Biochemist: What surface of the target does this binder cover?

Structural biologist: A mostly helical patch, with some bordering loops, on the endoribonuclease YbeY from Alphaproteobacteria. The 91-residue minibinder lies against it mainly through helices 1 and 3. All structures and outcomes here are a model's predictions, not laboratory measurements.

Biochemist: The target sequence is: MTARNKLRIDISIQCDEWKKALPGLRDLARRAVRASLKHFETGNESEISIVFADDDFIRDLNKRYRGKDKPTNVLSFPQDGGHSLGDVVLAFETIKRESKDQKKKLKDHTAHMLAHGTLHLMGMDHENNTKAEEMESLEILILKGLGVKNPYETK

The binder starts as: RRRDDDDETEAEREYYKRQLEFVRAAAVEANRVSKLSPDDDEGLKEILKEFKDLAKEYEIDPEDAEIMDAIMQMYVKKYEKRKAEAAKKKQ

Backbone model:
Amino acid sequence: MTARNKLRIDISIQCDEWKKALPGLRDLARRAVRASLKHFETGNESEISIVFADDDFIRDLNKRYRGKDKPTNVLSFPQDGGHSLGDVVLAFETIKRESKDQKKKLKDHTAHMLAHGTLHLMGMDHENNTKAEEMESLEILILKGLGVKNPYETK
Amino acid sequence: RRRDDDDETEAEREYYKRQLEFVRAAAVEANRVSKLSPDDDEGLKEILKEFKDLAKEYEIDPEDAEIMDAIMQMYVKKYEKRKAEAAKKKQ
């Protein structure tokens, strides 16, 4: 008998700009999601969906489901019940612009957004200062394990 | 280095759950630093003493404890900035 947890990570790449910019994107997504989920109970079989999209796609989602007609870097849609943990949707143009503005490698900023979105699926938030510090601290530990420098340090 | 996702042991799973609880406790201490009055050095010393004990209490690997200490030092640096700015205004 094996007492093991199975995780399926469904990855949809909806625009070629993601593939062009990050050839190792699928491996990055799997590593970041698994590193994030280590801290949580996920049941015997779990599924998570990662969608690498663009600003237009995420803007429509943000308007439809959050009432905000603007793009954002990442959105998380937790699933209620079943084996699915939910969906994490990433916007290429916003994430790329942020990485340039913050002087970070696109790969590193993408890893951070993957961890951030996954932690949201698991019920973490930043509604107050303590929750924000909790989430950010866990992100730093996760990202260190992925070889990514602390994203909250000032350059 | 890459292995089946089912290679994780019970001890490893328990550690990562403890690590999350440690992070939660450390976040409470970091929030206390953020709320300190700018000239409350004694309050800061008390918080840092309690923070240092957390890694031992939660049985956290030294490498992870060092990361959390570095995170706390970011909040200490912000405190020192507030202290310096307040001192300029009070001449």

What does the mutant D5F+A27Q do?

Structural biologist: It ranks lower than the starting design, our incumbent. Binder Phe5, in a loop, reaches more of the target than aspartate does, and Gln27 adds a hydrogen bond to target Ser137. However, binder Val23 loses target Glu134, perhaps because glutamine crowds its neighborhood.

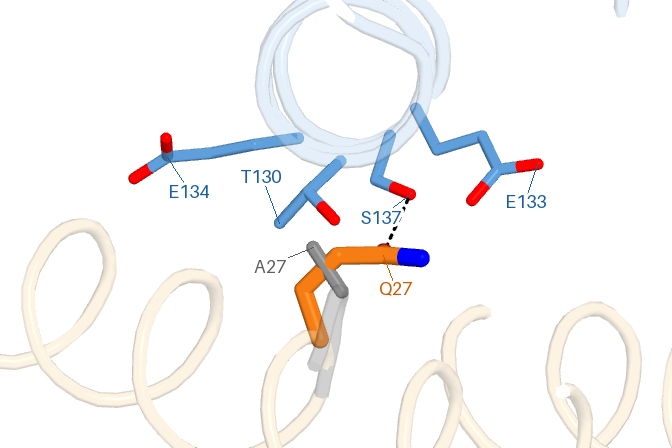
A27Q near target Thr130, Glu133, Glu134 and Ser137, with the old side chain gray, the new one orange and target residues blue. Each close-up shows one of several predicted models, with close polar atoms joined by dashes; the description keeps to bonds found in a majority of the models.

Biochemist: And Q19W+D64F?

Structural biologist: Far less likely to bind, by the model, which finds no reliable pose. In the incumbent, binder Gln19 hydrogen-bonds to target His39 and lies against Leu141, which binder Asp64 grazes. Two aromatics may overfill that space.

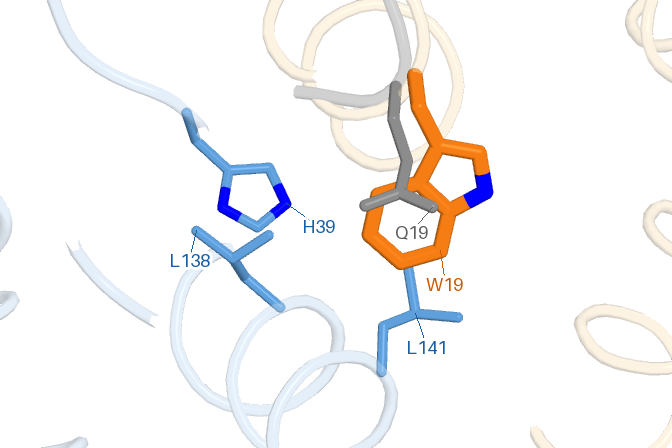
Q19W overlaid on the earlier pose, with target His39, Leu138 and Leu141.

Biochemist: What about Y16K+D64N?

Structural biologist: It ranks far lower, with no dependable placement. Tyr16, on binder helix 1, normally rests against target Lys38 and His39. Lysine removes the ring and could repel Lys38, though Asn64 may also contribute.

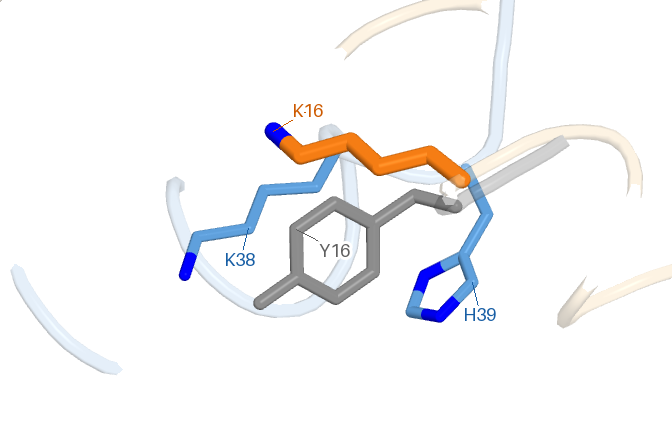
Y16K overlaid on the earlier pose, with target Lys38 and His39.

Biochemist: On helix 3, M68Y+M74L?

Structural biologist: The model finds it much less likely to bind and cannot settle its position. Binder Met68 fits against target Ser137 and Leu141, whereas Met74 only skims Asn150 and Tyr152. A rigid tyrosine may fit poorly where flexible methionine adapts.

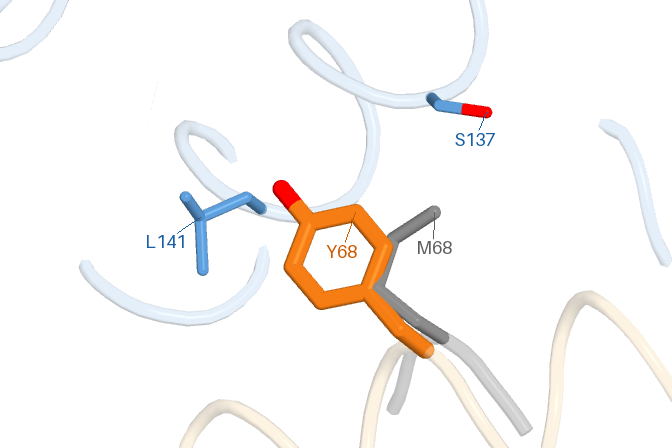
M68Y beside target Ser137 and Leu141.

Biochemist: How does E8N+I67N fare?

Structural biologist: It falls far down the ranking, and its pose is uncertain. Binder Glu8 only brushes target Lys38, but Ile67 covers Leu141 and Lys144. I suspect a polar amide is a poor partner for that leucine.

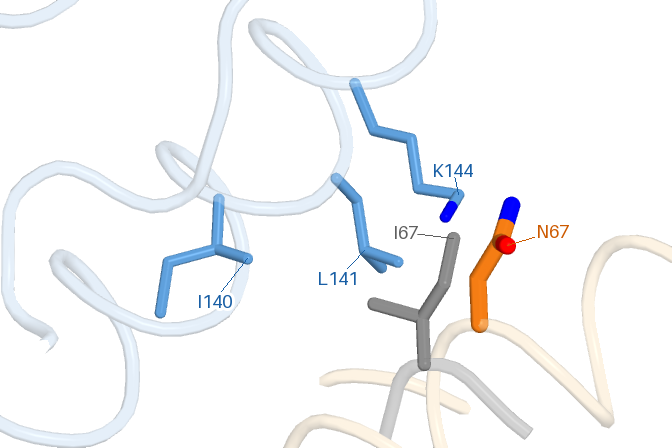
I67N with target Ile140, Leu141 and Lys144.

Biochemist: D6E+L20I looks conservative. Is it?

Structural biologist: It ranks lower. Binder Ile20 retains leucine's contacts with target His39 and Phe40 and adds Leu138, while position 6 gives up a faint touch on Asn5. Those contacts don't explain the drop, although isoleucine is generally less comfortable in a helix.

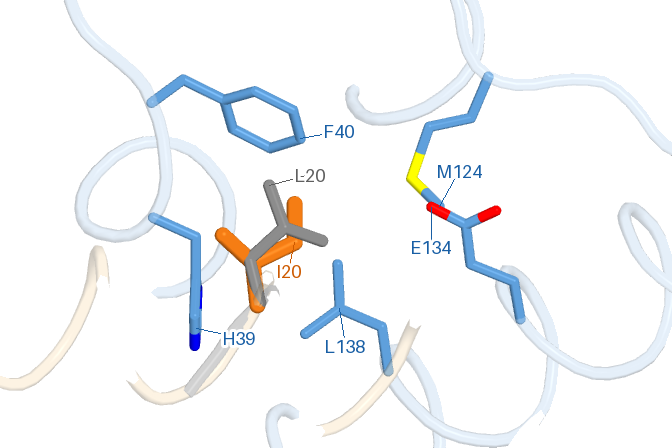
L20I among target His39, Phe40, Met124, Glu134 and Leu138.

Biochemist: What happens with Y16L+E63M?

Structural biologist: Binding becomes far less likely, by the model. Binder Leu16 still meets target Lys38 and His39, but binder Gln19 and Leu20 both stop packing against His39. Position 63 also loses its light contact with target Lys144. Tyrosine may help seat this whole stretch of helix.

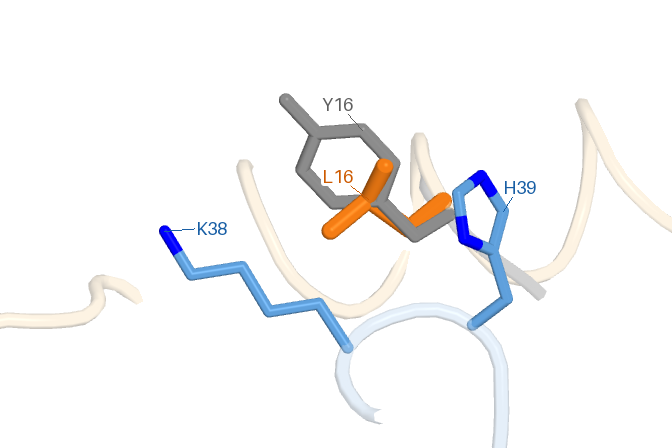
Y16L beside target Lys38 and His39.

Biochemist: And R2K+I67T?

Structural biologist: This mutant ranks higher and becomes the incumbent. Binder position 2 has no persistent target contact either way. Thr67 keeps target Leu141, with Lys144 no longer a consistent partner. Threonine preserves isoleucine's branching and a methyl group, which asparagine lacks, but the contacts don't explain the gain.

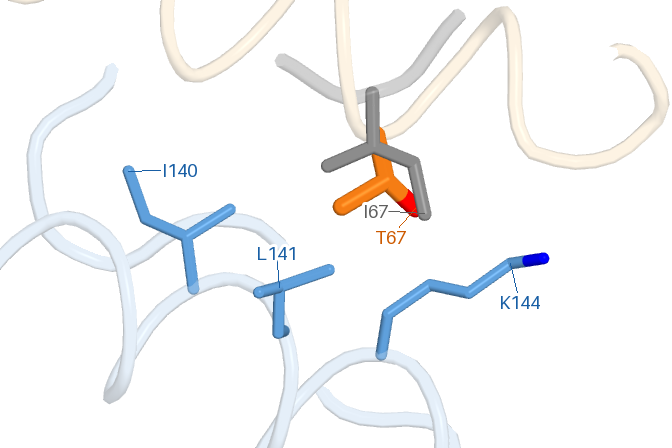
I67T with target Ile140, Leu141 and Lys144.

Biochemist: From there, A27P+R82K?

Structural biologist: It ranks far below the incumbent, without a credible pose. Binder Ala27 sits against target Glu133 and Glu134, while Arg82 makes no lasting contact. Proline lacks the backbone NH a helix needs, so it probably distorts helix 1.

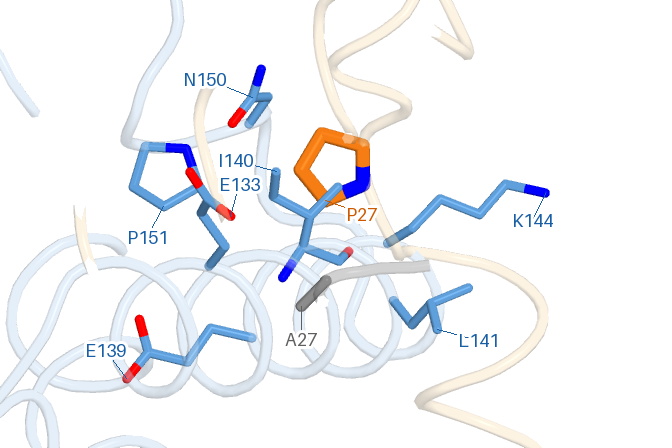
A27P overlaid on the earlier pose, with target residues including Glu133, Ile140 and Leu141.

Biochemist: What of Q19L+A30L, both on helix 1?

Structural biologist: More likely to bind, by the model, so both carry forward. Binder Leu19 gives up the hydrogen bond to target His39 but still nestles against His39 and Leu141. Leu30 reaches target Glu133, which alanine does not. Backbone hydrogen bonds also appear from binder Tyr16 to His39 and from binder Asn31 to Glu133. Better nonpolar coverage plausibly helps, though neither substitution is tested alone.

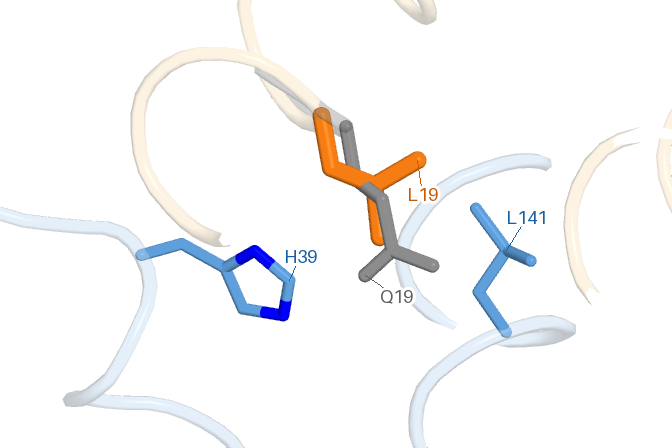
Q19L with target His39 and Leu141.

Biochemist: Does D5S+R13G matter?

Structural biologist: The ranking is essentially unchanged, and the incumbent stays. Binder position 5 holds no steady contact before or after, and position 13 merely trades a glancing touch on target Asn5 for one on Lys38. Both seem peripheral.

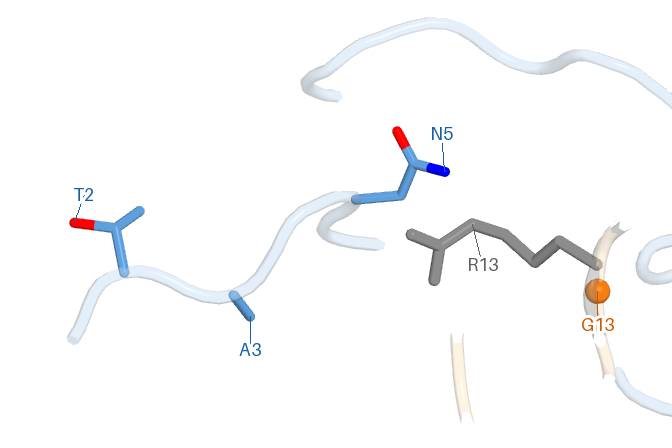
R13G near target Thr2, Ala3 and Asn5.

Biochemist: What about L30F+M68F?

Structural biologist: That ranks lower. Binder Phe30 only grazes target Glu133 and Ser137, losing leucine's closer fit, while Phe68 keeps Ser137 and Leu141. Target His39 loses both its backbone hydrogen bond with binder Tyr16 and its contact with Leu20. The rings may shift how the binder sits.

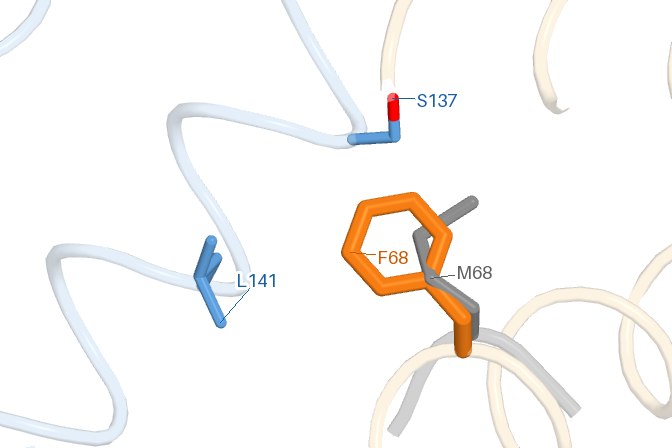
M68F beside target Ser137 and Leu141.

Biochemist: And R24E+D64L?

Structural biologist: Much less likely to bind, by the model, with no clear docking position. In the incumbent, binder Arg24 lies against target Glu134, and Asp64 against Leu141. Glutamate at 24 would put like charges together, although losing Asp64 could matter too.

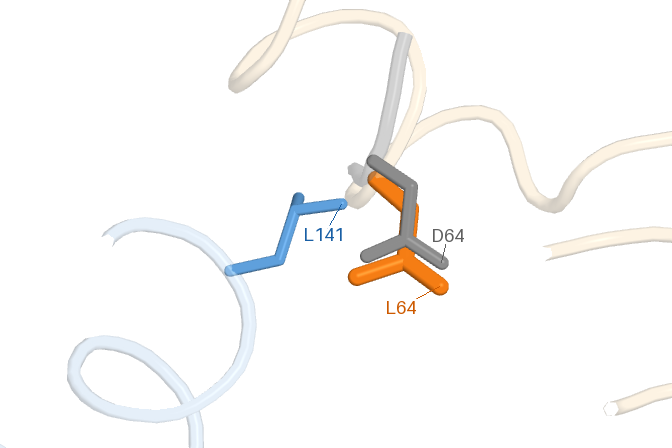
D64L beside target Leu141.

Biochemist: On helix 3, T67W+I71Q?

Structural biologist: It ranks far lower, and no pose is trustworthy. In this incumbent, binder Thr67 meets target Leu141 and Lys144, while Ile71 covers Ser137 and Ile140. Tryptophan may be too large, and glutamine too polar, for this largely greasy strip.

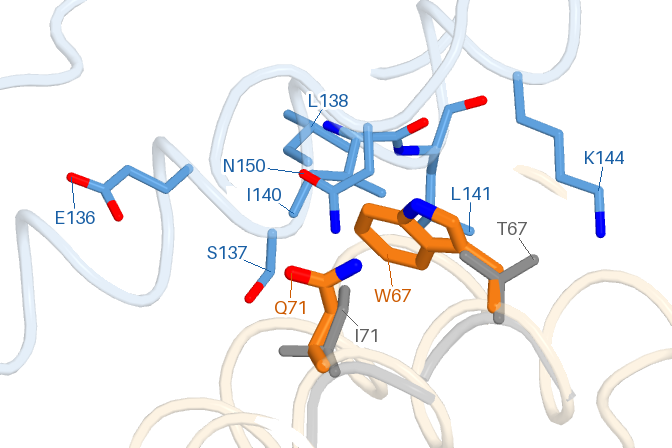
T67W+I71Q overlaid on the earlier pose, with target residues including Ser137, Ile140, Leu141 and Lys144.

Biochemist: How about Y16L+A27V?

Structural biologist: The model rates it far less likely to bind and cannot place it reliably. The binder loses the ring against target Lys38 and His39, and branched valine may crowd Glu133 and Glu134. Leu16 also appears in an earlier steep drop, so Val27 need not be responsible.

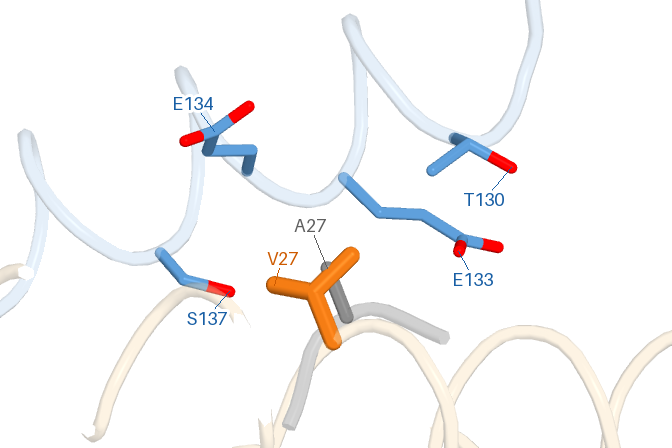
A27V near target Thr130, Glu133, Glu134 and Ser137.

Biochemist: And Y75H+K78R?

Structural biologist: It ranks higher, making it the new incumbent. Binder His75 keeps tyrosine's packing against target Glu133 and adds a hydrogen bond to it, while Arg78 gains a light touch on target Tyr152. Binder Asn31 loses its backbone bond to Glu133. Histidine's polar ring plausibly suits the glutamate better, but the pair shares the credit.

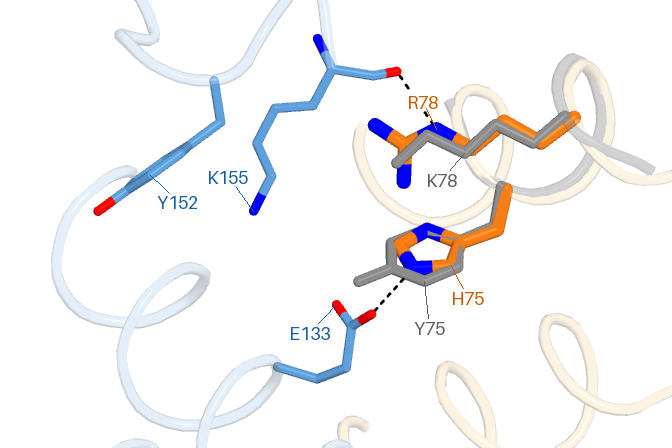
Y75H+K78R with target Glu133, Tyr152 and Lys155.

Biochemist: What does A27R+R78Y do?

Structural biologist: It lands far lower in the ranking, with its placement unresolved. Arginine might seem to complement target Glu133 and Glu134, but binder position 27 may have room only for something like alanine. Replacing Arg78, near target Tyr152, could also contribute.

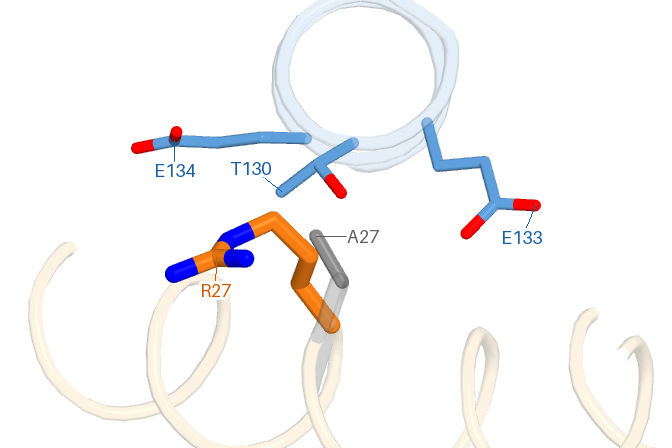
A27R near target Thr130, Glu133 and Glu134.

Biochemist: And D6L+Y16T?

Structural biologist: By the model, it is far less likely to bind. Binder Leu6 cannot make the salt bridge that Asp6 forms with target Arg34 in the incumbent. Thr16 touches target Lys38 and hydrogen-bonds to its backbone, but loses His39 entirely, probably for lack of reach.

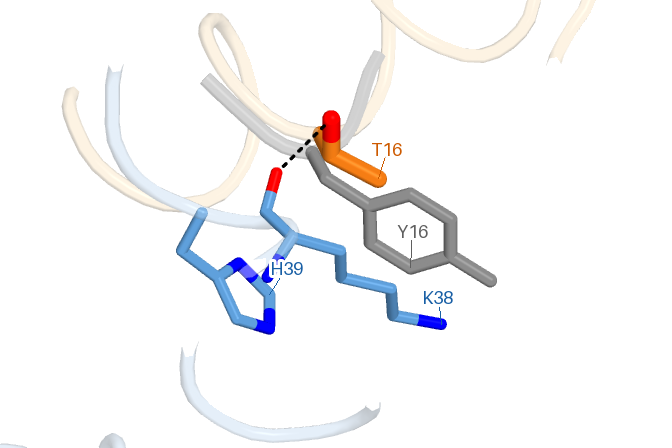
Y16T beside target Lys38 and His39.

Biochemist: Which design comes out best?

Structural biologist: The one carrying R2K+Q19L+A30L+I67T+Y75H+K78R. It ranks far above the start, with a confidently predicted interface.

Its sequence is: RKRDDDDETEAEREYYKRLLEFVRAAAVELNRVSKLSPDDDEGLKEILKEFKDLAKEYEIDPEDAETMDAIMQMHVKRYEKRKAEAAKKKQ

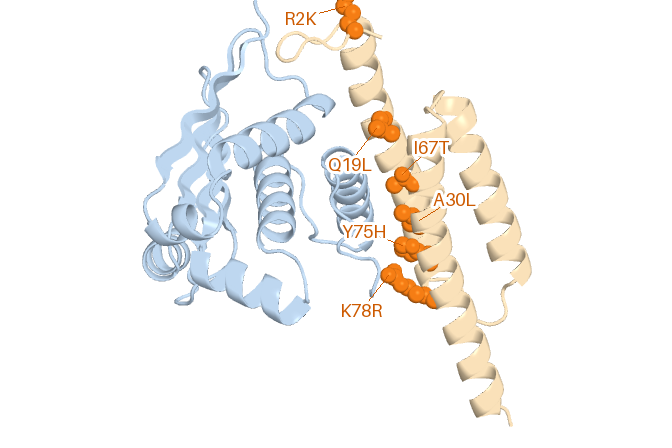
The final complex, with the target pale blue, the binder pale orange and side chains that differ from the start as orange spheres.

Biochemist: So what does this target want from a binder?

Structural biologist: The predictions favor close, moderately sized packing flanked by complementary polar groups, though paired substitutions make individual preferences tentative. On helix 1, they favor aromatic Tyr16 against target Lys38 and His39, with Leu19, Leu20 and Val23 covering His39, Phe40, Leu138 and Leu141. Small Ala27 and aliphatic Leu30 sit against target Glu133. On helix 3, they favor compact Thr67, flexible Met68 and nonpolar Ile71 over target Ser137, Ile140 and Leu141, with His75 hydrogen-bonding to Glu133.

Around these, binder Asp6, Lys17 and Arg24 form salt bridges with target Arg34, Glu41 and Glu134, respectively, and binder Asn31 hydrogen-bonds to target Thr130. Every mutant that replaces Tyr16, Ala27 or Asp64 ranks lower, so the predictions favor keeping them. They also argue against bulky aromatics at binder positions 19, 30, 67 and 68, amides at 67 and 71, and an acidic side chain facing target Glu134.